# A helical minibinder against a molybdopterin synthase sulfur carrier subunit

The surface covered by this binder is a patch of hydrophobic strand and loop residues, bordered by charged side chains and the C-terminal tail. It belongs to the sulfur carrier subunit of molybdopterin synthase from Planctomycetota. The structures and binding effects described here all come from computation, not measurement.

Target sequence: MGRVADEGIMLQVKLFAQARQLAGSTQIELPWSDGQNVSRLKTELGQRCPALVPLIPSLLVAINNVYAANEAEIRCSDEVACFPPVSGG

Starting binder, 79 residues: SRRAEVRRAFERFFRENRDSFRRLLRRNAGREGLGKFYFTVILRFKLEHRGEFDDDDITFLIAFFSENFAEFKALLLAD

Structure prediction before any mutation:
């Protein structure tokens, strides 16, 4: 069970390809709190799933199927997906 | 096969959106921007085919597009 700092809300984070393989799961639940953003999400992913740590600096994050930079805010109702970086590119 | 269906759908989708993707590629031509281009193409495919292909299909597509990325880029620039 993840701990939410403010409101007890859990964010579902979908994992694809290498991220899914390293995590051993198709998705991970992470706590959500007001002011959550992609940068914090990546930190919490690494804490929840240490196997993902080497991938995290290059991990691509989408919010509602749109590319999201590290500063992008995440609302409690958002769909979040993580893709591995482009191979060789 | 299922993988062949995903490949054909993506190839059609890519061709149908060639002009849009050419503009997107040019805006993201730098090393850091190619990741954004690649990701945006996959996300648009995923959204357009919502309900038709599942997350396992998208995982396969990620590998396919990545392995053939140079070829897909060339299709945008050759024309």
């Amino acid at each position: 069970m993840g701990r939410v700092a403010d409101e007890g809300i859990m964010l579902q984070v979908k994992l694809f390809a290498q991220a899914r393989q390293l995590a051993g799961s198709t998705q991970i639940e992470l706590p959500w709190s007001d002011g959550q953003n992609v940068s914090r999400l990546k930190t919490e992913l690494g804490q929840r799933c240490p196997a993902l740590v080497p991938l995290i600096p290059s991990l691509l994050v989408a919010i509602n199927n749109v590319y999201a930079a590290n500063e992008a805010e995440i609302r409690c109702s958002d769909e979040v997906a993580c893709f591995p970086p482009v191979s060789g590119g | 096969s299922r993988r062949a269906e995903v490949r054909r759908a993506f190839e059609r989708f890519f061709r149908e959106n060639r002009d849009s993707f050419r503009r997107l590629l040019r805006r993201n031509a730098g090393r850091e921007g190619l990741g954004k281009f690649y990701f945006t193409v996959i996300l648009r495919f995923k959204l357009e085919h919502r309900g038709e292909f599942d997350d396992d299909d998208i995982t396969f597509l990620i590998a396919f597009f990545s392995e053939n990325f140079a070829e897909f880029k060339a299709l945008l620039l050759a024309d």

The binder's second helix lies across target Leu60, Ala62, Asn65, Tyr67, Phe83 and Val86. Its third helix covers target Phe16 and Ala17 and reaches Lys14 and Arg20. Substitutions are always in the binder, and each variant is made from and compared with the baseline, the best design so far.

## Leu34Ala + Thr59Arg

Leu34 grazes target Val86, while Thr59 rests against target Ala17 and hydrogen-bonds to its backbone. The pair of substitutions is disfavored by the calculation. No reliable binding mode emerges. Arginine may be repelled by nearby target Arg20, although the shortening of Leu34 could also contribute.

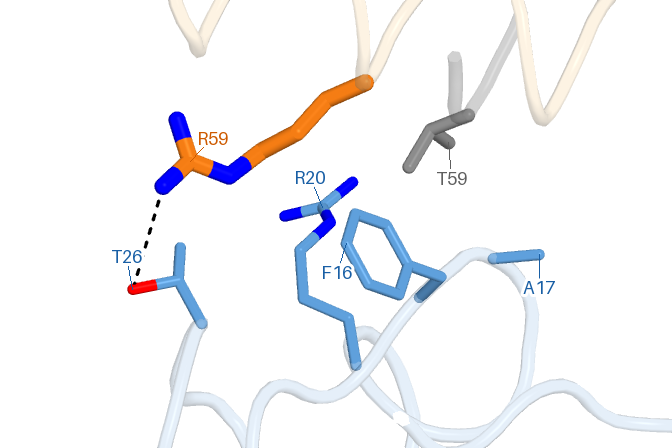
Thr59Arg near target Phe16, Ala17, Arg20 and Thr26, with the old side chain gray, the new one orange and target residues blue. Only one of the repeated predictions is pictured each time, with dashes for its possible hydrogen bonds; only those that persist from model to model count as bonds in the text.

## Phe64Asp

Phe64, in the third helix, has no lasting contact with the target. Predicted affinity is essentially unchanged, and the baseline stands. Aspartate finds no partner either. Elsewhere, binder Lys46 gains a salt bridge to target Glu79 and binder Tyr38 leaves target Leu60, with no evident net effect.

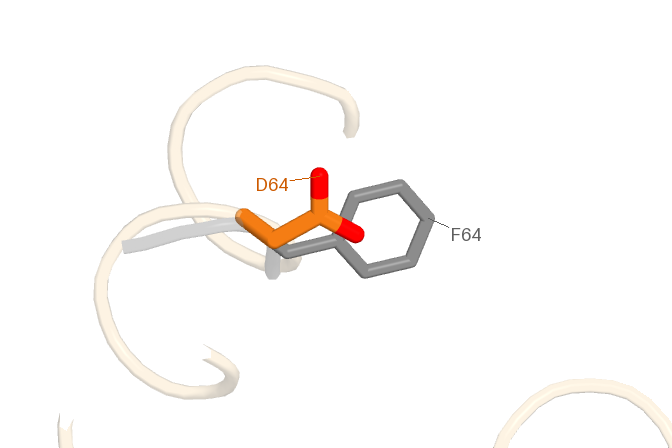
Phe64Asp, with no target residue close enough to be drawn.

## Thr59Asp + Ser66Asn

Thr59 sits against target Ala17, bonded to its backbone, and Ser66 brushes target Val86 and Ser87. The modelled interface improves greatly, and this variant becomes the baseline. Asp59 keeps the backbone hydrogen bond and adds packing and a salt bridge with target Arg20, whereas Asn66 only skims Val86. Charge complementarity is the likeliest explanation, though neither substitution is tested alone.

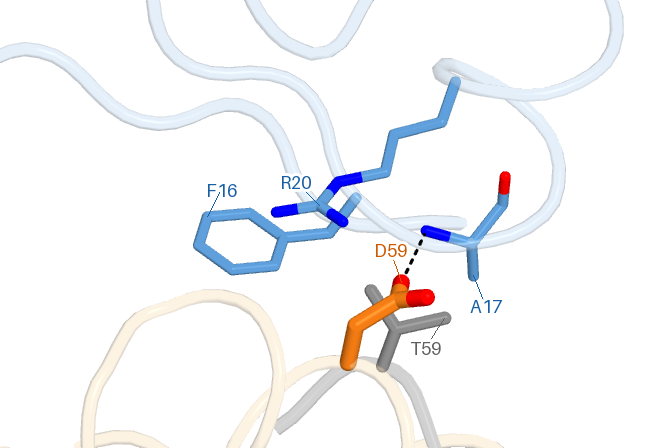
Thr59Asp beside target Phe16, Ala17 and Arg20.

## Asp55Glu + Asp56Asn

Asp55 lies against target Lys14 and Phe16 and forms a salt bridge with the lysine; Asp56 forms one with target Arg20. Predicted affinity falls. Glu55 retains its partners, but the longer side chain brings negative charge close to target Glu79. Neutral Asn56 offers Arg20 only a hydrogen bond. Either electrostatic change could account for the loss.

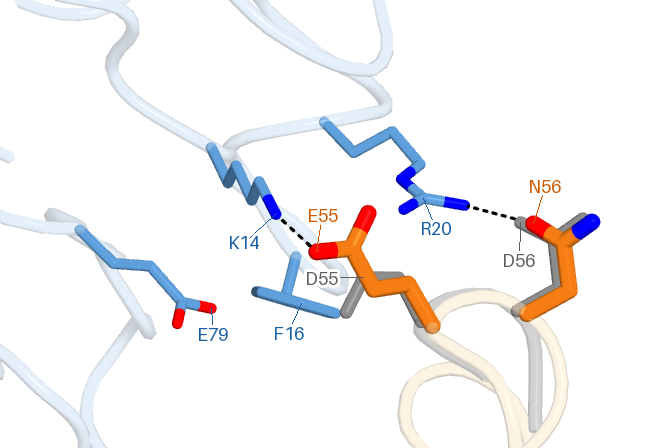
Asp55Glu + Asp56Asn among target Lys14, Phe16, Arg20 and Glu79.

## Tyr38Phe

Tyr38, in the second helix, leans on target Val86. Removing its hydroxyl is computed to be favorable, and Phe38 is carried forward. The ring keeps its contact, and binder Phe39 and Asn66 now also settle against Val86, while the backbone of binder Asp55 hydrogen-bonds to target Arg20. A wholly nonpolar ring probably suits the valine's surroundings better.

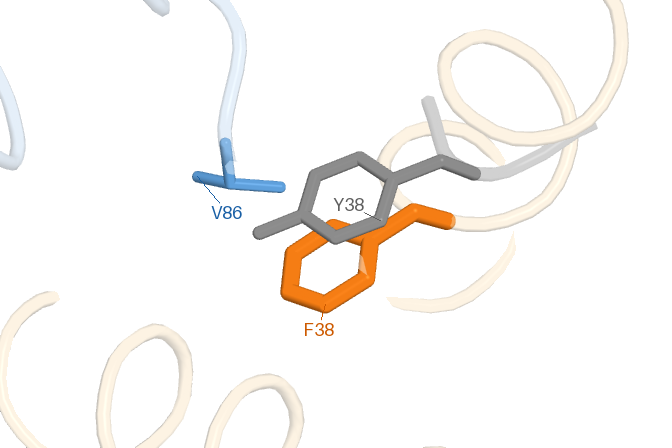
Tyr38Phe next to target Val86.

## Glu67Arg

Glu67 belongs to the third helix but does not engage the target. Reversing its charge is about neutral in the calculation, so the baseline is kept. Arg67 also stays clear of the target, which presumably explains the indifference. The backbone bond from binder Asp55 to target Arg20 disappears without apparent cost.

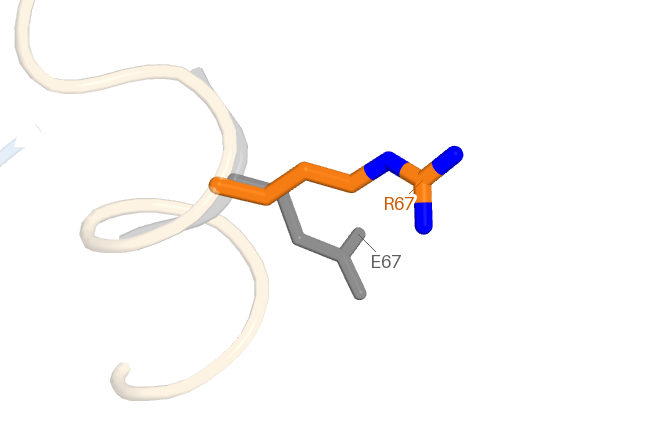
Glu67Arg, with no target residue within drawing range.

## Asp59Glu + Asn66Ser

Asp59 bridges the backbone of target Ala17 and the charge of Arg20. Asn66 touches target Val86 and hydrogen-bonds to the backbone of Gly88. With both replaced, the modelled interface deteriorates. Glu59 keeps the Ala17 bond and still lies against Arg20, but the salt bridge is gone, and Ser66 loses hold of the tail. Charge alone seems insufficient at position 59, where length may matter too, though the serine could share the blame.

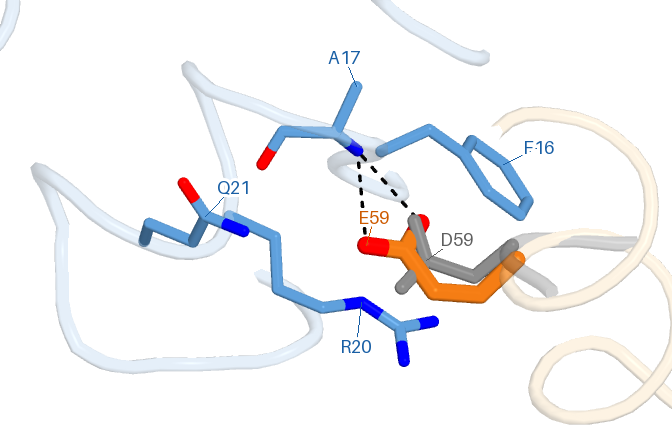
Asp59Glu near target Phe16, Ala17, Arg20 and Gln21.

## Phe38Leu + Leu43Ile + Asn66Pro

Phe38 and Asn66 both contact target Val86, and the asparagine also bonds to Gly88. Leu43 nestles among target Ala62, Asn65 and Phe83. This variant is strongly disfavored by the calculation. Leu38 and Pro66 still reach Val86, but the Gly88 bond is lost, and Ile43 misses Ala62. Proline may also distort the third helix; the separate costs cannot be resolved.

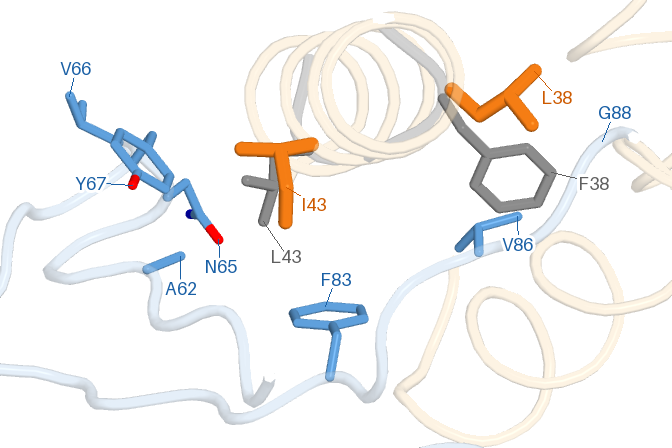
Phe38Leu and Leu43Ile with target Ala62, Asn65, Tyr67, Phe83 and Val86.

## Asn66Met + Phe69Leu

Asn66 meets the target's tail at Val86 and Gly88, while Phe69 has no steady partner. Predicted affinity holds about level, and neither substitution is adopted. Met66 keeps the Val86 contact without the hydrogen bond, Leu69 remains unengaged, and binder Leu34 comes against Val86. Nonpolar packing may therefore be able to stand in for the bond.

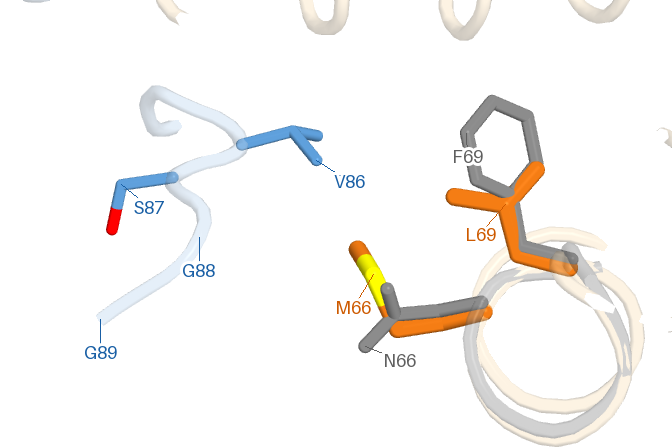
Asn66Met + Phe69Leu by target Val86, Ser87, Gly88 and Gly89.

## Ile62Val

Ile62 spans the rings of target Phe16 and Phe83. The substitution is computed to be unfavorable. Valine, one carbon smaller, keeps Phe83 but no longer reaches Phe16. In this baseline's arrangement of the helices, the shorter side chain probably leaves a gap.

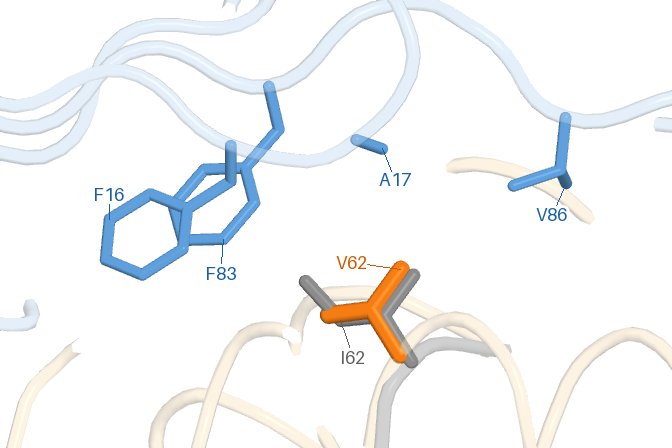
Ile62Val among target Phe16, Ala17, Phe83 and Val86.

## Asp55Trp + Ile62Leu

Asp55 pairs with target Lys14, touches Phe16 and bonds through its backbone to Arg20; Ile62 contacts target Phe16 and Phe83. Predicted affinity falls sharply. The model gives no dependable placement of the binder, so new contacts cannot be assigned. Tryptophan necessarily removes the salt bridge and adds bulk, while leucine's different branching may fit the rings poorly.

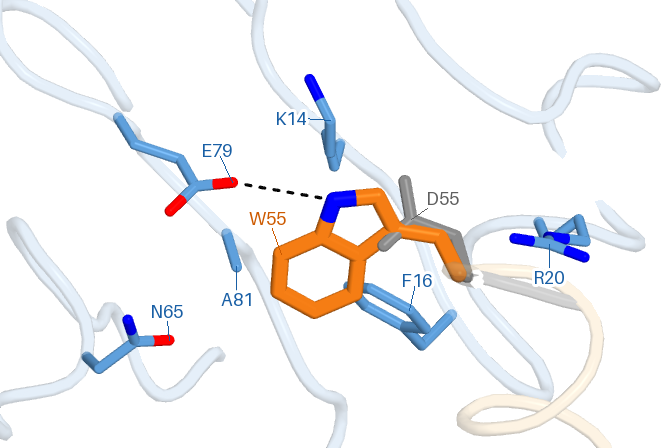
Asp55Trp near target Lys14, Phe16, Arg20 and Glu79.

## Leu43Tyr

Leu43 occupies the space beside target Ala62, Asn65 and Phe83. The modelled interface deteriorates severely. Of these partners, Tyr43 retains only Asn65, and the binder shifts, taking its Phe39 away from target Leu60 and Val86. The aromatic side chain appears too large for the space that leucine fills.

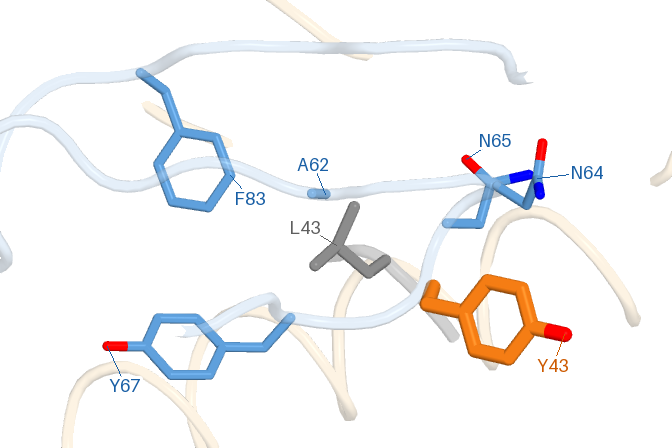
Leu43Tyr with target Ala62, Asn64, Asn65, Tyr67 and Phe83.

## Asp55Gln

Asp55 lies by target Phe16, with its carboxylate paired to Lys14. The calculation disfavors the amide. Gln55 stays against Phe16 and finds backbone hydrogen bonds to target Leu15 and Thr26, but the salt bridge is lost, as is the contact of binder Ile62 with Phe16. The new bonds apparently cannot replace what a short, charged side chain provides.

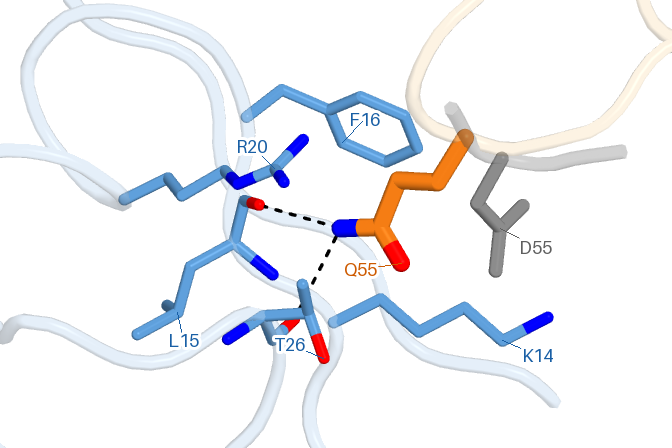
Asp55Gln among target Lys14, Leu15, Phe16, Arg20 and Thr26.

## Phe39Val + Lys46Leu

Phe39 covers target Leu60, Phe83 and Val86. Lys46 hydrogen-bonds to target Asn65 and pairs with Glu79, but also lies near the like charge of Lys14. Predicted affinity rises, making this the new baseline. Val39 contacts target Leu60, Tyr67 and Phe83, while Leu46 has no steady partner. The binder shifts, bringing its Ile62 against target Ala17 and Pro84. The smaller residue at 39 may permit this reseating, though relief of lysine repulsion could also help.

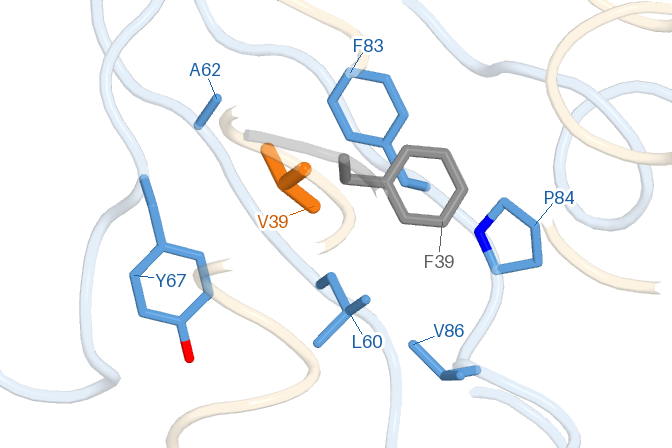
Phe39Val with target Leu60, Ala62, Tyr67, Phe83, Pro84 and Val86.

## Glu32Arg + Lys73Tyr

Glu32 only brushes target Tyr67, and Lys73 hydrogen-bonds to the backbone of the target's terminal Gly89. Together the substitutions are computed to be unfavorable. Arg32 is just as marginal a contact, and Tyr73 does not engage the target. The lost bond to the tail is a plausible cause, but the charge reversal at 32 cannot be excluded.

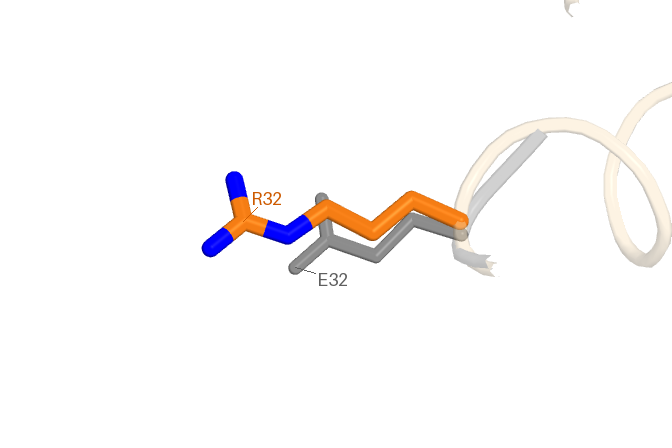
Glu32Arg, with no target residue near enough to appear.

## Leu46Lys + Leu47Val

Neither leucine, both in the second helix, makes a persistent target contact. The modelled interface is about as good as before, and the baseline remains. Lys46 regains its hydrogen bond to target Asn65, which Val47 also touches, but binder Asp59 and Ile62 lose their packing against target Ala17. Gains and losses may simply cancel.

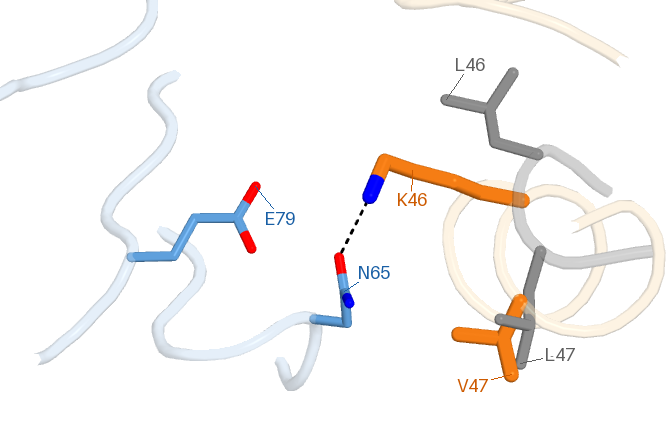
Leu46Lys + Leu47Val near target Asn65 and Glu79.

## Lys36Arg + Ile42Phe

Lys36 lies along target Tyr67, and Ile42 just reaches target Phe83. Predicted affinity falls steeply. Arg36 keeps the tyrosine contact and Phe42 meets Phe83 more fully, so the contacts do not explain the result. Crowding by the new ring is one untested possibility.

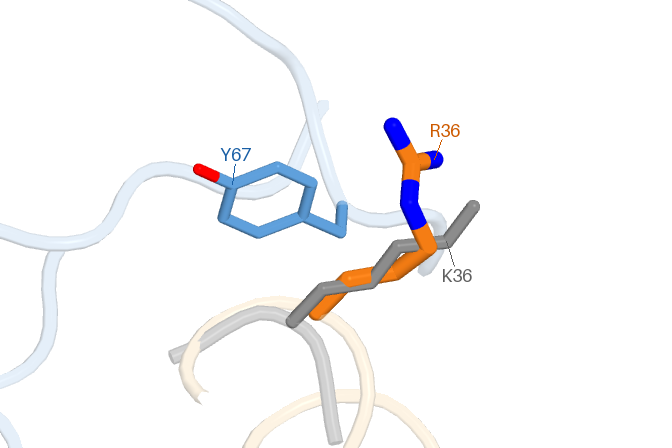
Lys36Arg beside target Tyr67.

## Leu46Lys + Ile62Val + Ala70Asn

Leu46 has no steady partner, Ile62 contacts target Phe16, Ala17, Phe83 and Pro84, and Ala70 grazes target Gly89. The combination is favored by the calculation and becomes the baseline. Lys46 bonds to target Asn65, Asn70 lightly touches target Gly88 and Gly89, and binder Asp55 regains packing against target Lys14 and Phe16. Val62 keeps all of isoleucine's partners, including the Phe16 it missed earlier, perhaps because the binder has since shifted. No single substitution can be credited.

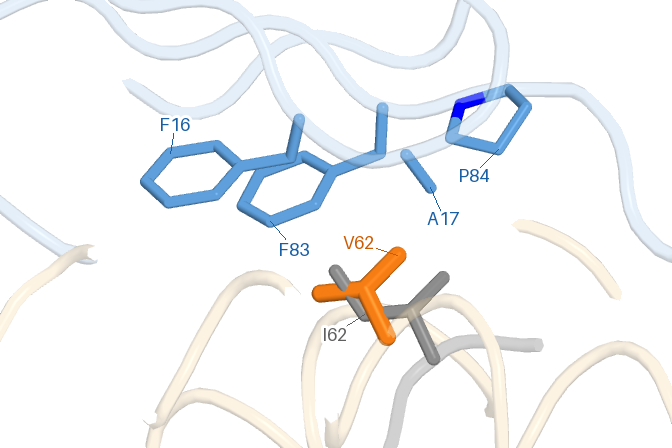
Ile62Val among target Phe16, Ala17, Phe83 and Pro84.

## Arg3Lys + Phe21Leu

Both residues lie in the first helix and lack steady target contacts. The calculation shows no appreciable preference, so the baseline is retained. Lys3 and Leu21 are equally uninvolved, consistent with a helix that serves mainly as scaffold.

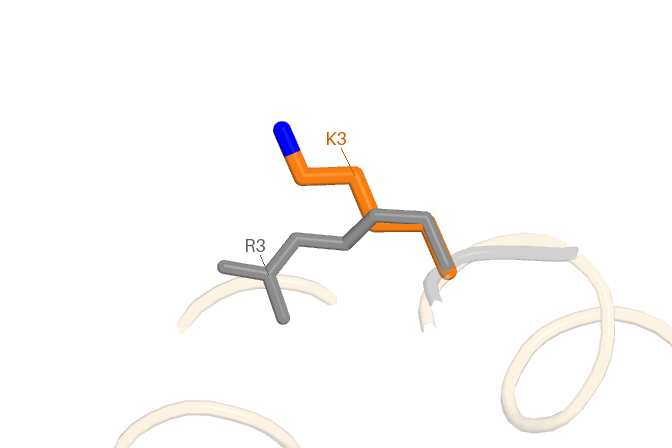
Arg3Lys, with no target residue close enough to show.

## What the target asks of a binder

The best design carries Tyr38Phe + Phe39Val + Thr59Asp + Ile62Val + Ser66Asn + Ala70Asn, with Lys46 restored. Its interface is confidently modelled, and it is predicted to bind far better than the start.

Final binder: SRRAEVRRAFERFFRENRDSFRRLLRRNAGREGLGKFFVTVILRFKLEHRGEFDDDDIDFLVAFFNENFNEFKALLLAD

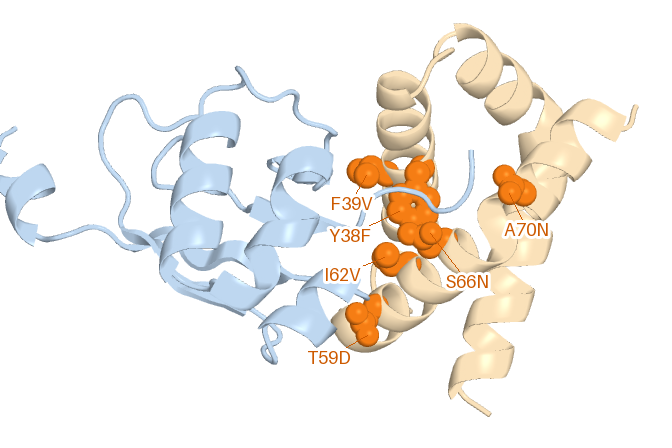
The whole final complex, with the target pale blue, the binder pale orange and side chains that differ from the start as orange spheres.

The predictions favor a nonpolar center of carefully limited size. Binder Phe38 and Val39 together cover target Leu60, Tyr67, Phe83 and Val86, with Leu43 beside target Asn65 and Val66. Binder Ile58 and Val62 meet target Phe16, and position 62 extends to Phe83 and Pro84. Whether valine suffices there appears to depend on how the binder sits.

At the basic edge, the predictions favor short acidic side chains: binder Asp55 for target Lys14, and Asp56 and Asp59 for target Arg20, with Asp59 also bonding to the backbone of Ala17. Around the rim, binder Lys36 lies on target Tyr67 and Lys46 bonds to target Asn65, although that bond seems optional. Binder Asn66 and Phe69 rest on target Val86, the asparagine also bonding to the tail at Pro85 and Ser87.

The calculations argue most directly against tyrosine at 43, the tyrosine hydroxyl at 38 and glutamine at 55. Variants with several substitutions also suggest avoiding longer, neutral or positive replacements for the aspartates, a ring at 42 and proline at 66. Positions 3, 21, 64 and 67, which lack steady target contacts, accept the replacements tried with little predicted effect.